# Side-chain changes in a minibinder against a Dokdonia RES domain protein

The target was a RES domain-containing protein from Dokdonia. Its site combined helices, strands and loops, presenting tyrosines, aliphatic side chains and several basic residues.

Target sequence: MRVYRIAKGKYAQDLSGEGARLYGGRWNRKGTSVLYTAGNSSLAMLEKLVHIPPYVFPKDLKITVLEFPDKVGVGQITLDDLPVDWMHRPEHPSVLDIGDQFVMQSEFLCLKVPSAINPIDHNVLLNPKHRDFSKVKIIDELPIIFDRRLLKEV

Starting binder, 88 residues: SEEEEKIEEARKIFARAFRILKEMAEYLYENGIIDEEDREELKEKVFEAVFEQLENYLKNGLKKKLDFEDVLDDLLDDIFGPIIYMRY

Here is the predicted structure of the unmutated complex.
Amino acid sequence: MRVYRIAKGKYAQDLSGEGARLYGGRWNRKGTSVLYTAGNSSLAMLEKLVHIPPYVFPKDLKITVLEFPDKVGVGQITLDDLPVDWMHRPEHPSVLDIGDQFVMQSEFLCLKVPSAINPIDHNVLLNPKHRDFSKVKIIDELPIIFDRRLLKEV
Amino acid sequence: SEEEEKIEEARKIFARAFRILKEMAEYLYENGIIDEEDREELKEKVFEAVFEQLENYLKNGLKKKLDFEDVLDDLLDDIFGPIIYMRY
């Protein structure tokens, strides 16, 4: 399985899930180390576009490609598992419980979750403390350039 | 004088960076990316980092020409890097 993550160079190799631990995320509360990745490279780009305002959008982003065996245990959450308004802010406790329980139980290396940006696509959560996390390999790290038209909406 | 011009330019650059980075903390809060406690903590970090970098520049004799984009990028990475690069 290949998953994708966009970060600035000094963060591109950091697979610790520390940012999610410090600040929480859509699928986890503060205190849970979770590595957020996208199921495809275009979705990874969309995630950056919605989380960084255009007026401070970085120029030196890199896309990191991670690979791990499909057989290492893949959990999945579908739209049918979620409340109708699961994308609402603030997050439902049940949505936050999903990522917290995924890491705490450590049954699966990764959990496929719907994207709030495009629900027919999935993001992939990785548990950095799972016994098989050592099988996650960085197989590529490439510069990625966002088309100027994507940043024009100041 | 040249020194006075460099000081005034530095103050304008850091004041602009300060306003933009405070707006980023609000943006993250308004879009549900951080909570209110984080928003206030980040605003404090923005003030502290901007003040420290300006003060260091003034104390070090105005050694290099400041560039707004470089100043903003360095501050952005220092303050917001964990939020924008480590959880998405």

At the start, binder helix 1 lay against target P53, Y55 and V56, and helix 2 met target Y23 and K30. Helix 3 and the C-terminal tail reached target K8, Y11 and K48. All structures and outcomes were computed rather than measured, with each effect inferred by comparing predicted interfaces. Each variant was made from the best design so far, called the parent.

## Variant 1: Y29E and N31S

Y29E with N31S left predicted affinity about the same. Both positions lay in binder helix 1. Neither tyrosine nor glutamate at 29 held a lasting contact, and serine at 31 only grazed target R89, as asparagine had. Their peripheral placement probably explained the tolerance. The starting design remained the parent.

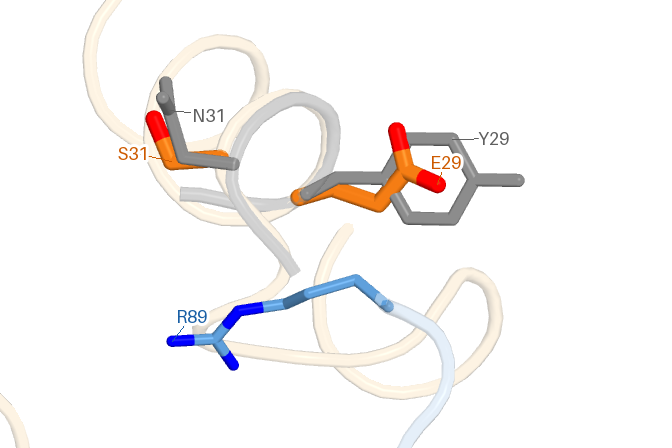
N31S and Y29E with target R89, showing old side chains in gray, new ones in orange and the target in blue. Here and below, any dashes link polar atoms that lie close in one sampled model; the text counts only contacts that most of the models share.

## Variant 2: I20L and M86G

Predicted affinity rose with I20L and M86G. In helix 1, leucine rested against target Y55 just as isoleucine had. In the tail, methionine had leaned on target Y11 and E18, whereas glycine only brushed Y11, G19 and A20. Elsewhere, binder L72 and L76 gained contacts with target V56 and P58, respectively. Removing a side chain may have let the tail settle, though neither change was tested alone. Both were carried forward.

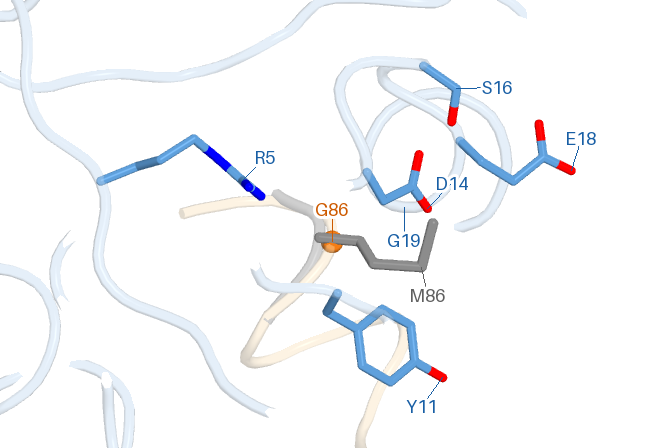
M86G among target R5, Y11, D14, S16, E18 and G19.

## Variant 3: D73E and L76S

D73E with L76S underperformed the parent by a wide margin in silico. In helix 3, glutamate kept the salt bridge to target K8 but lost the hydrogen bond to the K59 backbone and sat near the like charge of target D60. Serine gave up leucine's packing against target V56 and P58, a nonpolar patch that a small polar group would cover poorly.

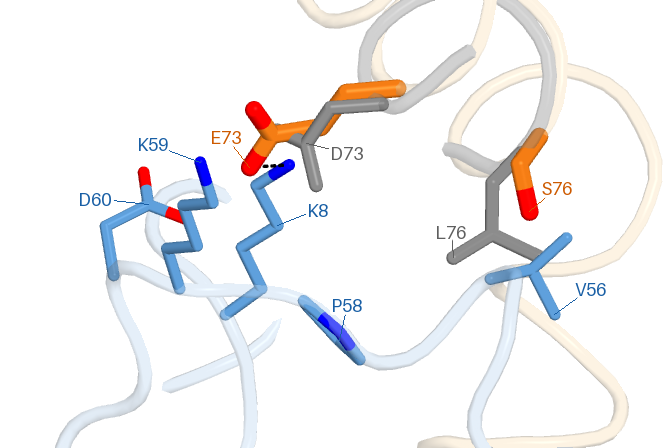
D73E and L76S with target K8, V56, P58, K59 and D60.

## Variant 4: L28P and P82L

L28P and P82L together were computed to be highly unfavorable. In the parent, L28 had skimmed target H51, and P82 had rested on target Y11 and Y23. The variant could not be placed reliably, so its contacts were unknown. Proline, lacking a backbone amide hydrogen, may have disrupted helix 1, but leucine at 82 could also have contributed.

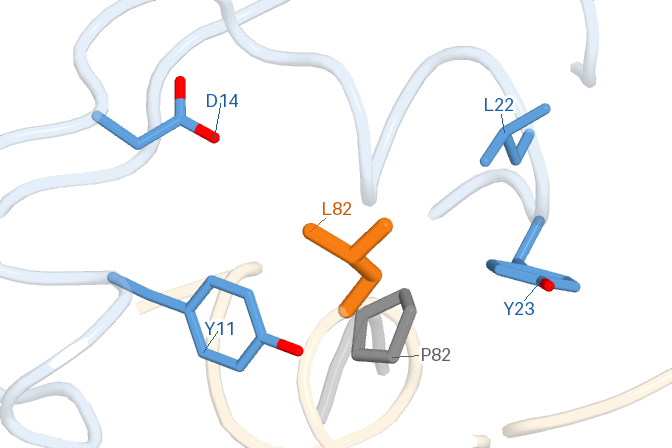
P82L with target Y11, D14, L22 and Y23.

## Variant 5: L20F and L28F

With L20F and L28F, predicted affinity fell. Binder F20 reached target V56 as well as Y55, while F28 stayed at the fringe of target H51. However, binder Y27 lost its hydrogen bond to the target V50 backbone, and binder I33 left H51. The bulkier rings may have nudged helix 1 out of place.

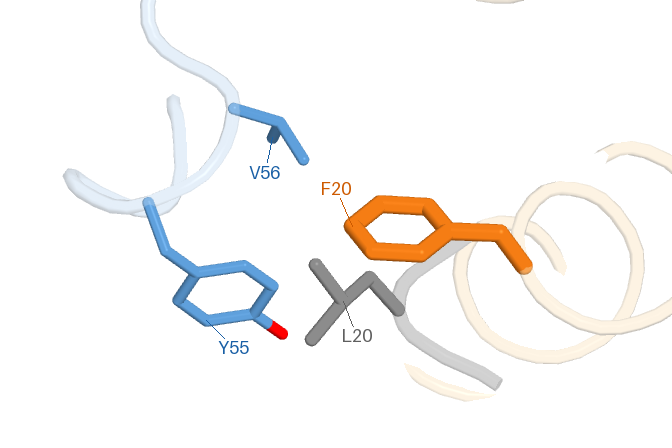
L20F beside target Y55 and V56.

## Variant 6: E23K and Y85H

The variant carrying E23K and Y85H outperformed the parent in silico. In helix 1, K23 kept the contact with target Y55 and added a backbone hydrogen bond to it. At the end of helix 3, histidine gave up tyrosine's contacts with target P58 and L61, retained those with R5, A7, K8 and Y11, and hydrogen-bonded to K48. A compact ring able to accept a hydrogen bond plausibly suited that lysine, although the gain belonged to the pair. This variant became the parent.

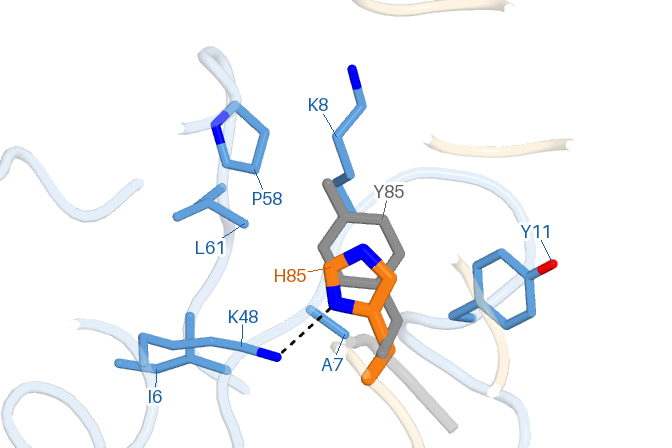
Y85H among target I6, A7, K8, Y11, K48, P58 and L61.

## Variant 7: N31D and L76I

Combining N31D with L76I was computed to be unfavorable. Binder D31 turned a faint contact with target R89 into a backbone hydrogen bond, but I76 kept only target V56 and lost P58. Binder K23 and Y27 also lost their hydrogen bonds to the target. Isoleucine branches closer to the backbone than leucine, so shape may have mattered at 76 alongside hydrophobicity.

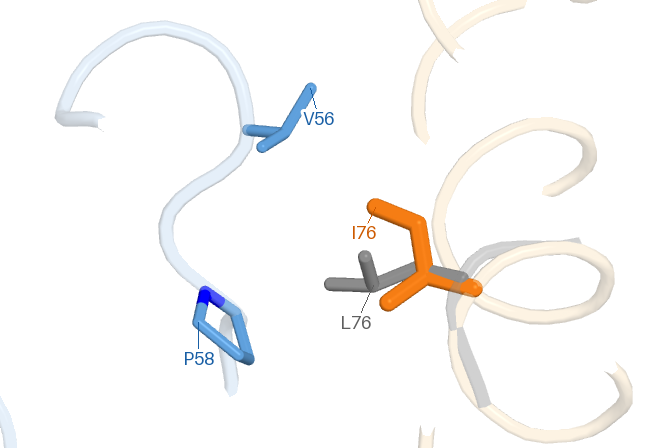
L76I beside target V56 and P58.

## Variant 8: H85W and G86M

Predicted affinity fell steeply with H85W and G86M. Tryptophan spread onto target I52, P58 and L61 but lacked histidine's hydrogen bond to K48. Methionine returned to target Y11 and E18, at the expense of a backbone hydrogen bond that the parent's glycine made with A20. Binder L72, L76 and P82 each lost a contact, suggesting that the added bulk unsettled helix 3.

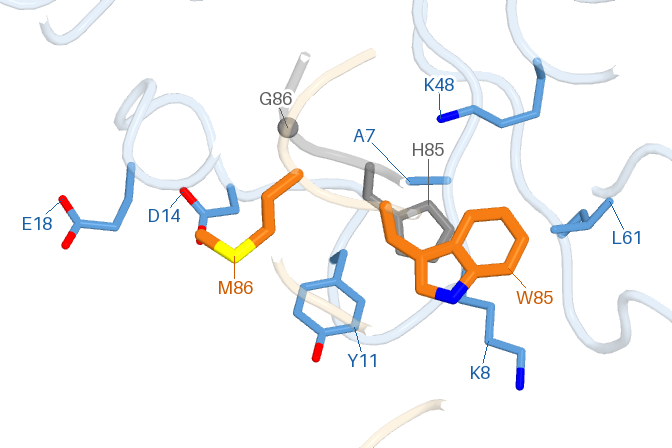
H85W and G86M with target A7, K8, Y11, D14, E18, K48 and L61.

## Variant 9: D77L and H85F

D77L with H85F roughly matched the parent in silico and was not kept. In helix 3, leucine lay against target K8 and Y11 without aspartate's salt bridge or backbone hydrogen bond. Phenylalanine exchanged the hydrogen bond to target K48 for packing against K48, P58 and L61. Nonpolar contact may have offset the lost polar bonds, so histidine did not appear indispensable.

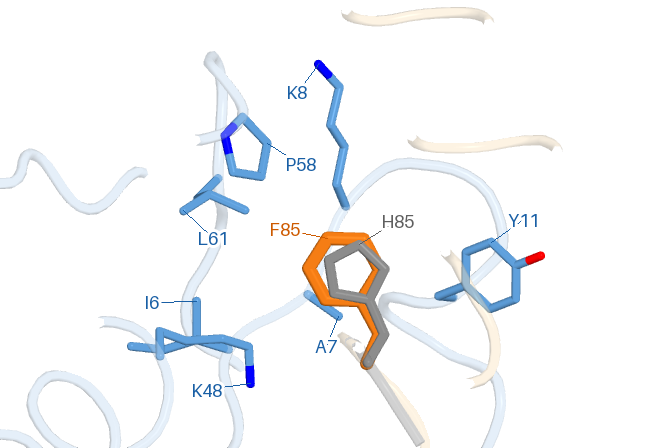
H85F among target I6, A7, K8, Y11, K48, P58 and L61.

## Variant 10: K23S and G86S

The pair K23S and G86S underperformed in silico. Binder S23 preserved lysine's interactions with target Y55. Binder S86 made only glancing contacts and lost glycine's backbone bond with target A20, while binder P82 came away from target Y11 and Y23. Like the methionine comparisons, this suggested that the tail fitted best without a side chain at 86.

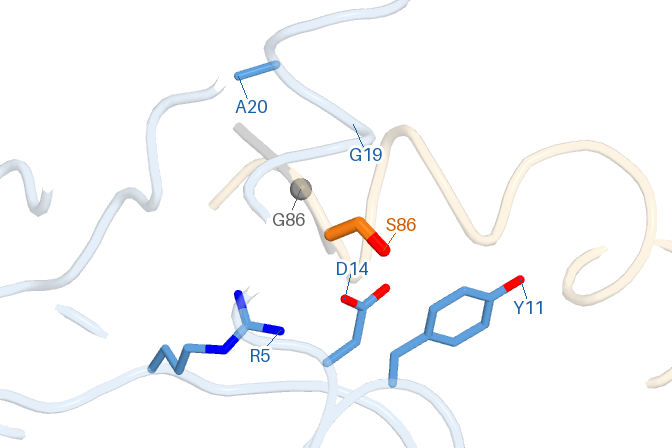
G86S with target R5, Y11, D14, G19 and A20.

## Variant 11: G32P and I83E

A large fall in predicted affinity followed G32P and I83E. Binder G32, in a loop, had formed a backbone hydrogen bond to target R89, and I83 in helix 3 had lain against target Y23. No dependable arrangement emerged for the variant. Proline may have strained the loop, and glutamate may have put charge into a nonpolar contact.

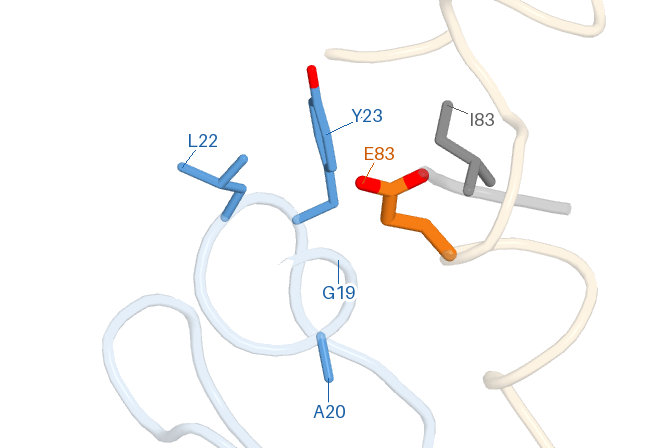
I83E with target G19, A20, L22 and Y23.

## Variant 12: P82F and I83V

P82F with I83V was computed to be favorable. Proline had touched target Y11 and Y23, and phenylalanine extended that footprint across E18, G19 and L22. Valine preserved isoleucine's contact with target Y23, and binder R87 gained target G19. The broad ring probably covered this tyrosine-flanked surface better, perhaps helped by its smaller neighbor. Both changes entered the parent.

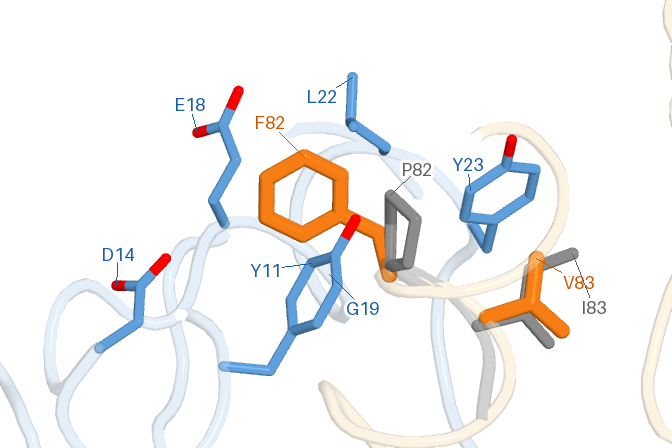
P82F and I83V with target Y11, D14, E18, G19, L22 and Y23.

## Variant 13: F82E and H85F

Predicted affinity fell when F82E was paired with H85F. Glutamate hydrogen-bonded to target Y11 and the G19 backbone, but brought negative charge near target D14. Binder F85 again traded the bond to target K48 for wider packing, and binder G86 switched its backbone bond from target A20 to G19. Since H85F had been tolerated alongside D77L, repulsion at 82 seemed a plausible cause.

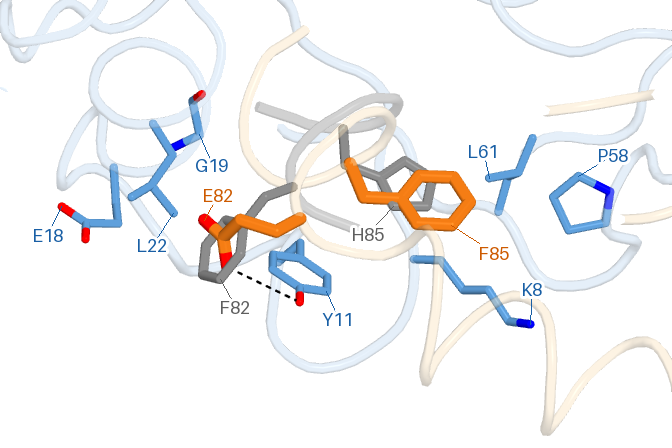
H85F and F82E with target K8, Y11, E18, G19, L22, P58 and L61.

## Variant 14: K23F and D73E

In silico, K23F with D73E greatly underperformed. Binder F23 lost lysine's hold on target Y55, while E73 formed salt bridges with target K10 as well as K8. Binder Y27 lost its bond to target V50, and binder L76 left target P58. Both variants containing D73E fared very poorly, but each also removed another contact, so glutamate's share was unresolved.

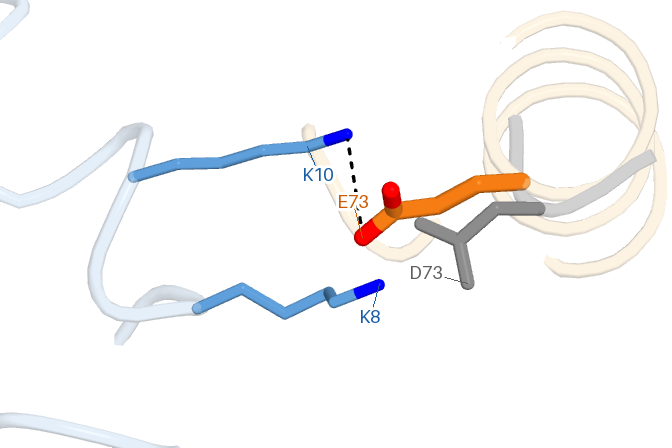
D73E with target K8 and K10, with the old binder laid onto the new pose.

## Variant 15: N31Q and F82L

N31Q plus F82L was computed to be strongly unfavorable. Glutamine, like asparagine, scarcely reached target R89. Leucine retained target Y11, E18 and G19 but lost L22 and Y23. In the tail, binder R87 lost target Y36, and binder Y88 exchanged target R26 and T37 for K48 and H51. Leucine may have been a poor shape for the surface that the flat ring had spanned.

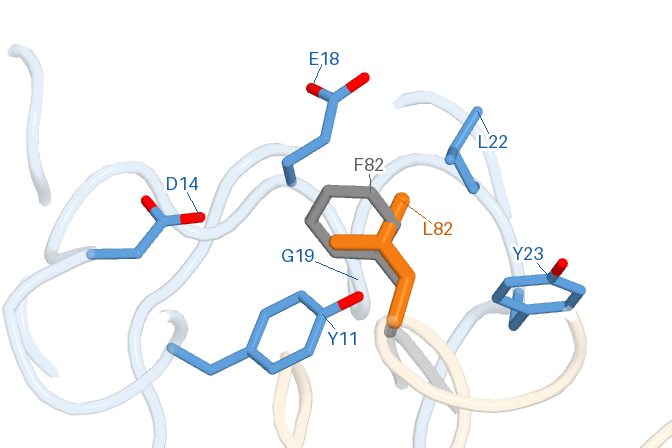
F82L with target Y11, D14, E18, G19, L22 and Y23.

## Variant 16: D38E and G81L

With D38E and G81L, predicted affinity fell sharply. In helix 2, D38 had contacted target Y23 and paired with K30, whereas E38 paired with target R89. In helix 3, leucine pressed on target Y11, G19 and Y23, where glycine had only grazed Y11. The binder shifted, losing contacts made by its Y27, D35 and L76. Extra bulk at 81 or the longer acid at 38 may have displaced it.

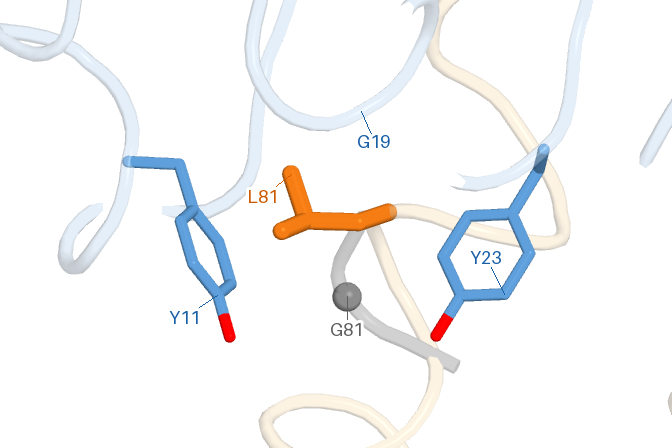
G81L with target Y11, G19 and Y23.

## The final design

Variant 12 was the best overall, with predicted affinity far above that of the start. It carried I20L, E23K, P82F, I83V, Y85H and M86G.

Final sequence: SEEEEKIEEARKIFARAFRLLKKMAEYLYENGIIDEEDREELKEKVFEAVFEQLENYLKNGLKKKLDFEDVLDDLLDDIFGFVIHGRY

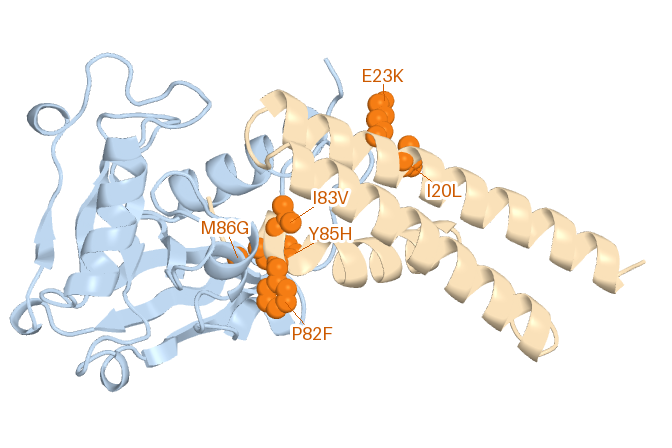
The final complex, with the target in pale blue, the binder in pale orange and side chains that differ from the start as orange spheres.

## What the target wants from a binder

Because changes came in pairs, preferences at single positions remained inferences. Around the end of helix 3, the predictions favored phenylalanine at binder 82, spanning target Y11, L22 and Y23, beside a branched nonpolar residue at 83. They favored a modest ring at 85, with histidine bonding to target K48 and phenylalanine tolerated in one pairing. Glycine at 86 allowed backbone pairing with target A20, and binder R87 and Y88 continued the interface toward target R26 and Y36.

Along the target's nonpolar loop from P53 to P58, the favored arrangement used binder L20, K23, M24, Y27, L72 and L76. The hydrogen bond from binder Y27 to the target V50 backbone vanished in several poorer variants. Binder aspartates supplied complementary charge, with D35 and D38 facing target K30, and D73 and the apparently replaceable D77 facing target K8.

The predictions disfavored variants with proline at binder 28 or 32, phenylalanine at 20, 23 or 28, longer acids at 38 or 73, and serine or isoleucine at 76. The same held for leucine at 81 or 82, glutamate at 82 or 83, tryptophan at 85, and serine or methionine at 86. Extra local contacts often failed to raise predicted affinity when established contacts were lost elsewhere.